Interviewer: The target is the head-tail adaptor protein, possibly just one domain of it.

Target sequence: MNAGLMDELVTVQQFTTTTDSNTGEKLQSWTTYSTPWARIQESESGSESVDSDRREAKQTVTFSLRYDSGITTKMRILWESKYYNIINIADLERRMYLRLQTELVQ

Starting binder: EIIITTEAEPKQPGTLVVISDDKTVTKEAKKGETATATFTGPPKPGSTFTQQFRDKDGKVVKELEPLKIN

Here is the predicted structure of the unmutated complex.
């Protein structure tokens, strides 16, 4: 039952910016691309890495959506008032679903 | 709900303007001060948005391509 597994509503946002720089003025914008239902899988690669002077826990989240060829890694996910950068996109089941690997924007 | 967050990095004082149908959101901006304007509204497929930075005289200095909402 695929609909039962996609029970979280998320917002996919697209980024646009001016492409010329002849005046030095810049405009940029995040706008809603779509508001799909998603299955959310949180995976935190732990703080067990101890080869540095500081420990970091990065929260990575996988969002599974219905296939949409318009979604790119330049987009981001807004979910529960937090932003997630899309770092990888994989299509599943011959273009039935997308799996978006994301990283929480701090 | 449709959310549009427009940001300007002005090199001169002016106004950041976001227009959707009959509604306009504006934000005054000083030189060197990042300005952010946010529009929110009900989903309206086919709507287009105008996103501009205007100088003190109201002249459009920069504009994003009109954006259509799916």
């Amino acid at each position: 039952m695929n609909a039962g597994l996609m029970d979280e509503l998320v917002t996919v946002q697209q980024f646009t910016t001016t492409t010329d720089s002849n005046t030095g003025e810049k405009l940029q914008s995040w706008t809603t691309y779509s508001t799909p239902w998603a299955r959310i899988q949180e995976s935190e690669s732990g703080s067990e890495s101890v080869d540095s002077d500081r420990r970091e826990a990065k929260q990575t989240v996988t969002f599974s959506l219905r296939y949409d060829s318009g979604i790119t890694t330049k987009m981001r996910i807004l979910w529960e008032s937090k932003y997630y950068n899309i770092i990888n996109i994989a299509d599943l089941e011959r273009r039935m679903y997308l799996r978006l690997q994301t990283e929480l924007v701090q | 709900e449709i959310i549009i967050t427009t940001e300007a990095e002005p090199k001169q004082p002016g106004t950041l303007v976001v227009i959707s149908d009959d509604k306009t959101v504006t934000k005054e901006a000083k030189k060197g001060e990042t300005a952010t304007a946010t529009f929110t509204g009900p989903p309206k497929p086919g709507s287009t948005f105008t996103q501009q930075f205007r100088d003190k005289d109201g002249k459009v200095v920069k504009e994003l391509e009109p954006l259509k909402i799916n």

Designer: All structures and binding outcomes here are computed predictions, not measurements.

Interviewer: The first round is L64E. Binder L64 sits in a loop against target T16, T17, T18 and L27. Does the mutation strengthen or weaken the complex?

Designer: It is predicted to weaken it greatly, leaving no reliable pose. Leucine probably shields these side chains from water, and burying a charge there would be costly.

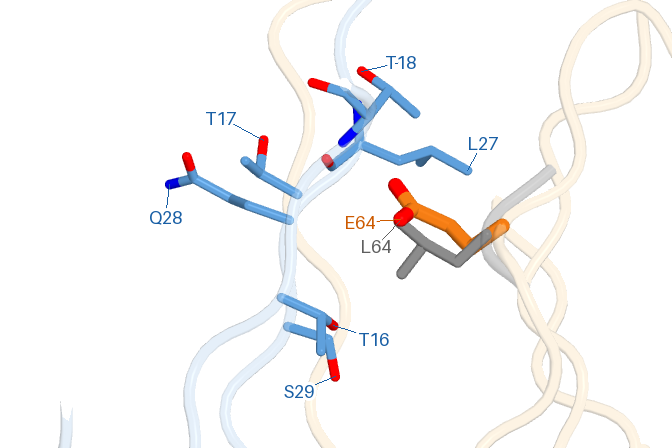
L64E overlaid on the earlier pose near target T16, T18 and L27, with the old side chain gray, the new orange and the target blue. In every panel, a dashed line is a polar contact in that particular model; the discussion ignores those that don't recur across predictions.

Interviewer: Binder E9, in a loop, makes a backbone hydrogen bond with target K26. Should E9M keep, gain or lose binding?

Designer: It is likely to lose a great deal, and its placement becomes uncertain. Methionine has the same backbone groups, so that contact doesn't explain the loss.

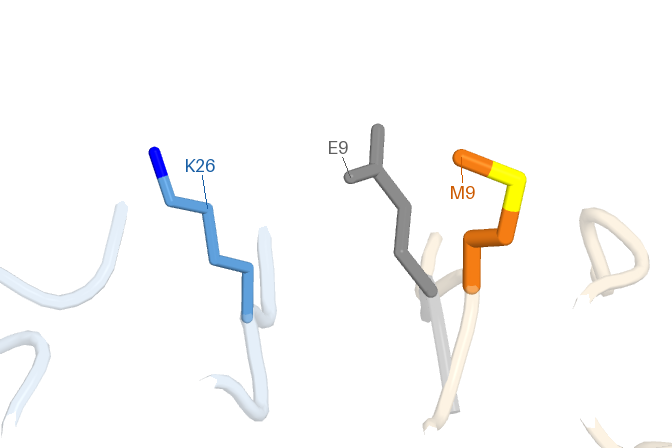
E9M overlaid on the earlier pose near target K26.

Interviewer: Binder I3, in the first strand, pairs its backbone with target T32, while L67, in the seventh, rests on target T31. Are I3N and L67A together affinity-enhancing or affinity-reducing?

Designer: Expected to be strongly reducing, with no dependable complex. Both remove hydrophobic bulk, but their effects can't be separated.

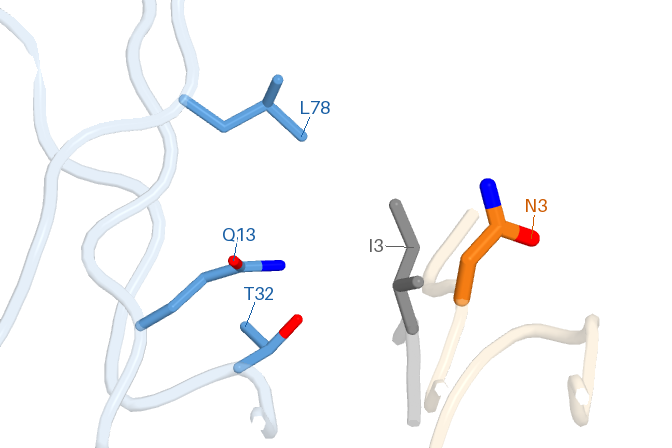
I3N overlaid on the earlier pose near target Q13, T32 and L78.

Interviewer: Binder loop residue K11 touches target G24 and E25, with a backbone hydrogen bond to E25. Does K11T strengthen binding?

Designer: No, predicted binding stays about the same. Threonine keeps that bond and adds another to E25, but leaves G24. The positive charge seems dispensable, though the mutation isn't kept.

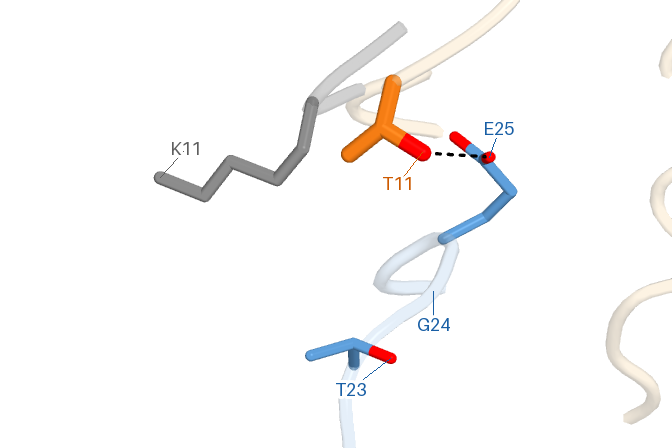
K11T beside target T23, G24 and E25.

Interviewer: Binder T6, in the first strand, only grazes target L27, Q28 and S29. Does T6Q strengthen or weaken the complex?

Designer: It weakens it sharply in the prediction, and no clear pose emerges. Such light contacts don't explain that, though a long polar side chain may fit poorly here.

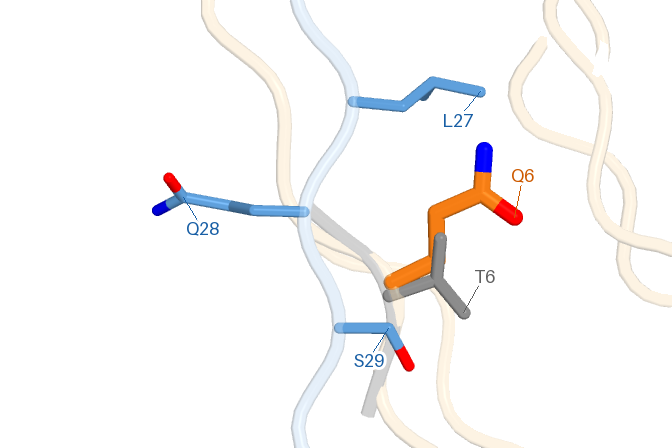
T6Q overlaid on the earlier pose near target L27, Q28 and S29.

Interviewer: Back to binder I3 and its backbone bonds with target T32. Would I3T keep, gain or lose binding?

Designer: It is likely to lose heavily, with no trustworthy pose. Threonine is branched like isoleucine and suits strands, so the missing ingredient may be hydrophobic bulk.

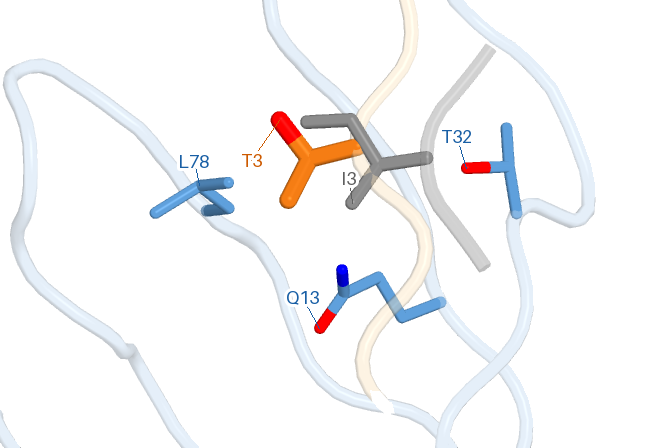
I3T near target Q13, T32 and L78.

Interviewer: Binder K62, in the sixth strand, forms a salt bridge with target D20, hydrogen-bonds to T23 and touches E25 and L27. Is K62L affinity-enhancing or affinity-reducing?

Designer: Expected to be enhancing, making this the best design so far. Leucine lies against target T18, D20, E25, K26 and L27. Binder F49 gains contact with target T31, while binder I2, F53 and V61 lose their contacts. Broader packing probably outweighs the salt bridge, since charge pairs near water often contribute little.

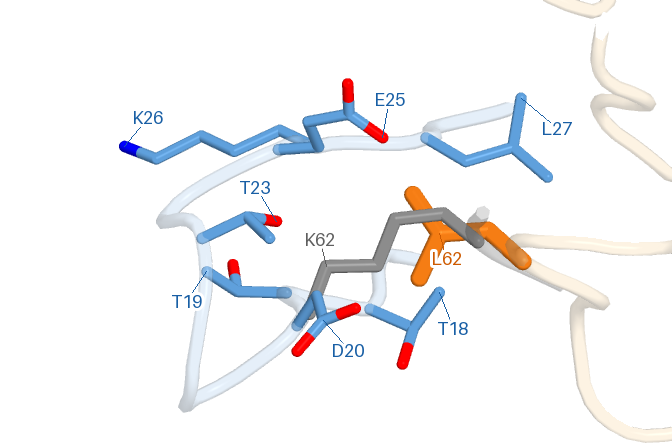
K62L among target T18, D20, E25, K26 and L27.

Interviewer: With L62 in place, binder F49, in the fifth strand, leans on target T31. Does F49D strengthen binding?

Designer: No, predicted binding gets much weaker and the pose is unresolved. Replacing an aromatic ring with a small charged group could disrupt both this contact and the binder's own fold.

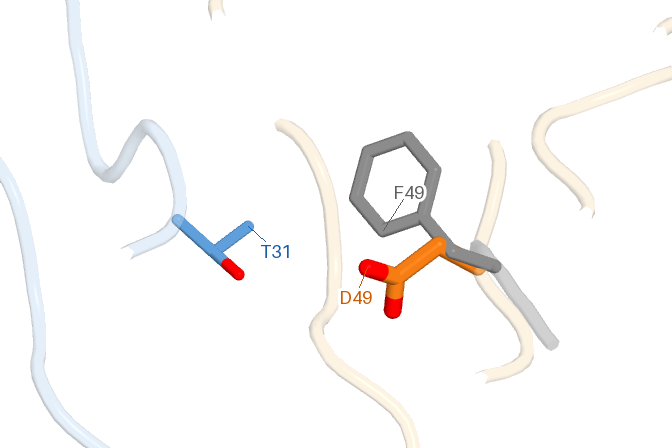
F49D overlaid on the earlier pose near target T31.

Interviewer: Binder T6 now rests against target L27. Does T6L strengthen or weaken the complex?

Designer: Neither, by prediction, so threonine stays. Leucine still meets target L27, and binder F53 joins it, while F49 leaves target T31. Since leucine is tolerated, glutamine's trouble probably isn't size alone.

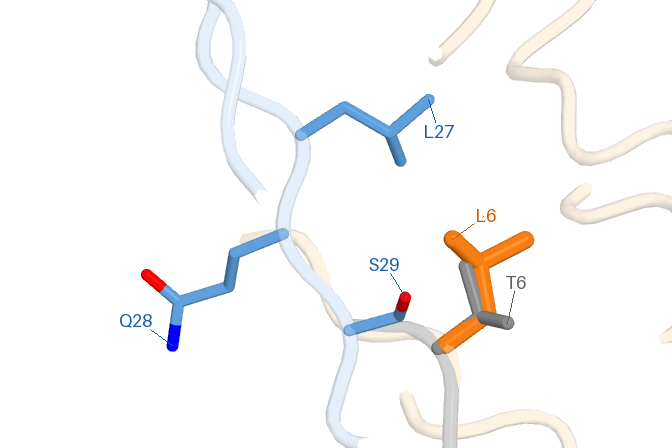
T6L beside target L27, Q28 and S29.

Interviewer: What about I3H, again where the binder's backbone pairs with target T32? Keep, gain or lose?

Designer: Likely to lose much of its binding, with no settled pose. Every replacement tried here is more polar than isoleucine, suggesting that a nonpolar side chain supports the strand pairing.

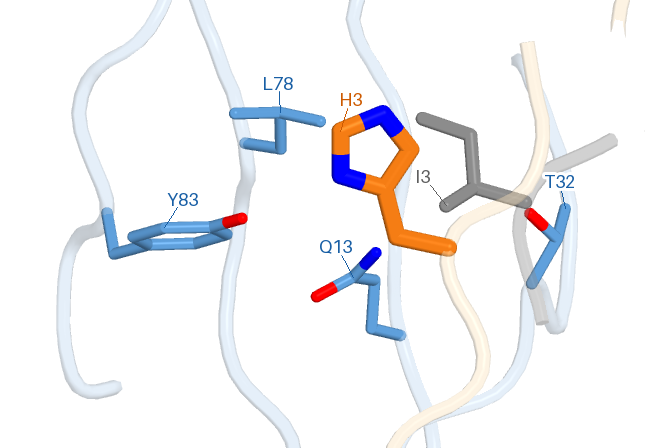
I3H overlaid on the earlier pose near target Q13, T32, L78 and Y83.

Interviewer: Binder T6 touches target L27, and neighboring E7 bonds to target Q28 through both backbone and side chain. Is T6Q with E7T affinity-enhancing or affinity-reducing?

Designer: Expected to be strongly reducing, without a credible pose. T6Q alone does similar damage in the starting design, so this says little about E7T.

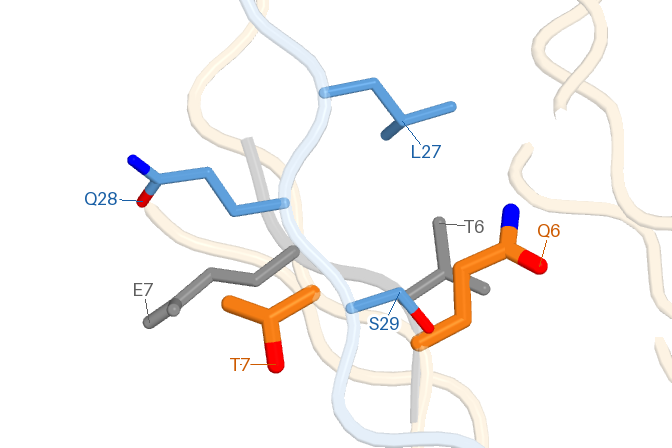
T6Q and E7T overlaid on the earlier pose near target L27, Q28 and S29.

Interviewer: Binder E1, at the chain's tip, brushes target T11, T32 and T35, and E7 has those bonds to Q28. Do E1Q and E7Q together strengthen binding?

Designer: Yes, predicted binding strengthens, and both enter the best design so far. Binder Q7 keeps the Q28 bonds, Q1 skims target T32 and T35, and F49 leaves target T31. The contacts don't explain the gain. Shedding negative charge may help, but neither mutation can be credited alone.

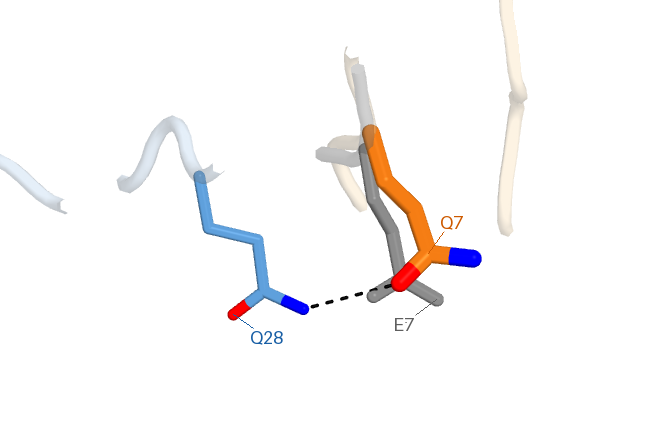
E7Q beside target Q28.

Interviewer: In that design, binder E9 has no consistent target contact. Does E9D strengthen or weaken the complex?

Designer: It is predicted to weaken it greatly, and the binder adopts a different pose. Aspartate finds no lasting contact either. Since methionine also fares badly, glutamate may matter for the loop's shape, but that is a guess.

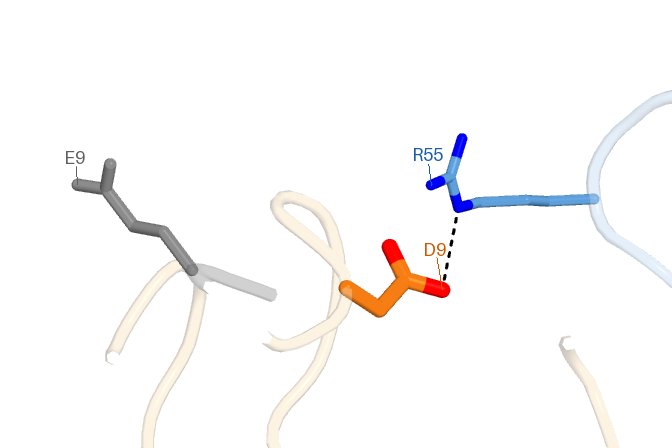
E9D near target R55, with the earlier binder overlaid on the new pose.

Interviewer: Binder loop residue Q12 has a backbone hydrogen bond to target E25. Should Q12E keep, gain or lose binding?

Designer: It is likely to lose binding. Glutamate hardly reaches E25, plausibly because like charges repel. Binder E9 regains its bond with target K26, but binder K11 loses target G24 and binder N70 loses a bond to target Y33.

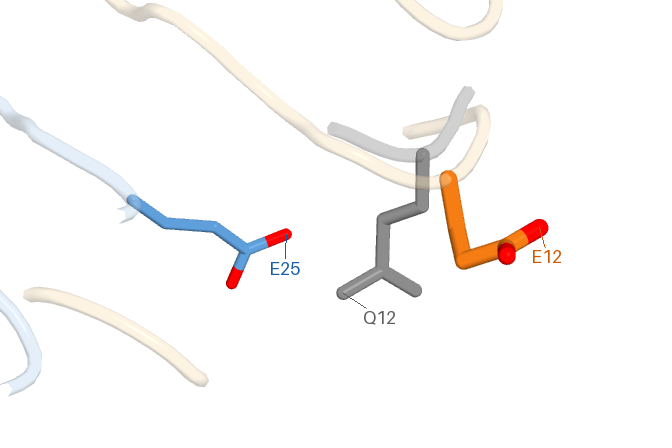
Q12E beside target E25.

Interviewer: Binder T5, in the first strand, makes backbone hydrogen bonds with target S29 and W30. Is T5E affinity-enhancing or affinity-reducing?

Designer: Expected to be enhancing, so it joins the best design so far. Glutamate keeps the W30 pairing, forms a salt bridge with target R76, hydrogen-bonds to Q13 and Y83, and lies against Y83. The S29 bond goes, as do some contacts from binder L67 and K68. The longer side chain apparently reaches partners that complement its charge.

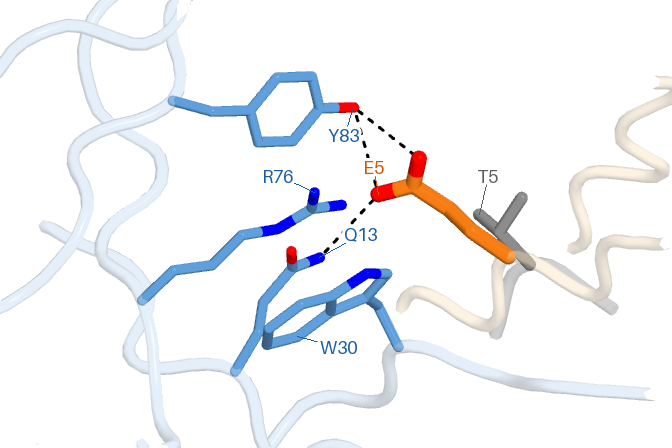
T5E among target Q13, W30, R76 and Y83.

Interviewer: Binder Q51, in the fifth strand, hydrogen-bonds to target S29. Does Q51N strengthen binding?

Designer: No, predicted binding gets weaker. Asparagine is one carbon shorter and probably can't reach far enough to keep the bond. New contacts elsewhere, including one from binder T6 to target S29, don't make up for it.

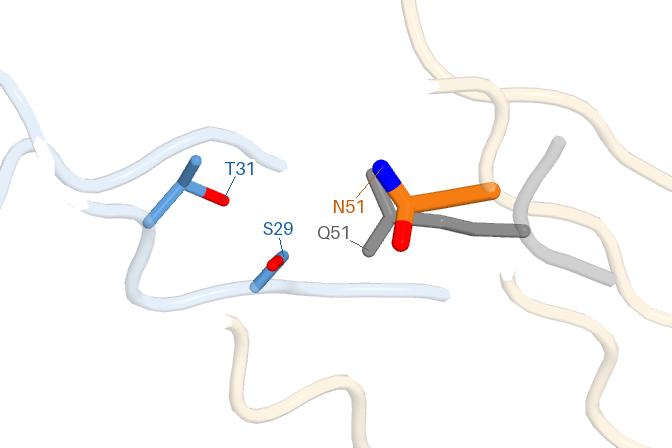
Q51N near target S29 and T31.

Interviewer: Which design is best overall?

Designer: The one carrying E1Q, T5E, E7Q and K62L. It is predicted to bind far better than the start, with a confidently modeled interface.

Final binder: QIIIETQAEPKQPGTLVVISDDKTVTKEAKKGETATATFTGPPKPGSTFTQQFRDKDGKVVLELEPLKIN

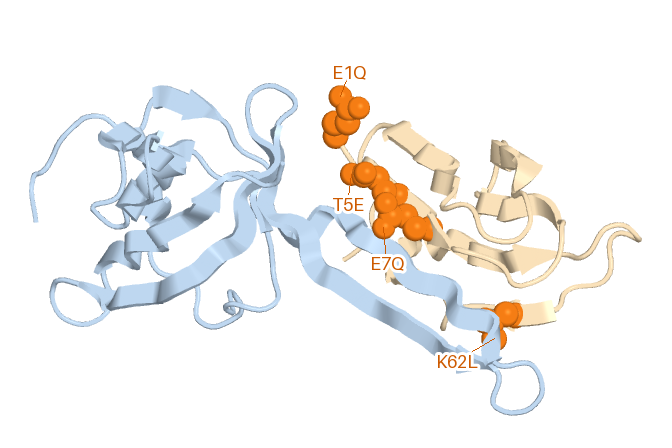
The final complex, with the target pale blue, the binder pale orange and the changed side chains as orange spheres.

Interviewer: What does this target want from a binder?

Designer: The predictions favor a strand whose positions 3, 5 and 7 pair with the backbone of target T32, W30 and Q28. They favor isoleucine at 3, glutamate at 5 to reach target R76, Q13 and Y83, and threonine or leucine at 6. Glutamines at 1 and 7 are supported only as a pair.

Binder leucines at 62 and 64 cover the patch around target T18 and L27, while I4 and L67 rest on target T31. Glutamine at 51 reaches target S29, and the loop at 11 and 12 holds target E25.

The predictions argue against polar replacements at binder position 3, glutamine at 6, acids at 12, 49 and 64, shortening Q51 and replacing E9. Charge appears to pay where it meets a complementary group of partners, and to cost where it displaces nonpolar packing or faces a like charge.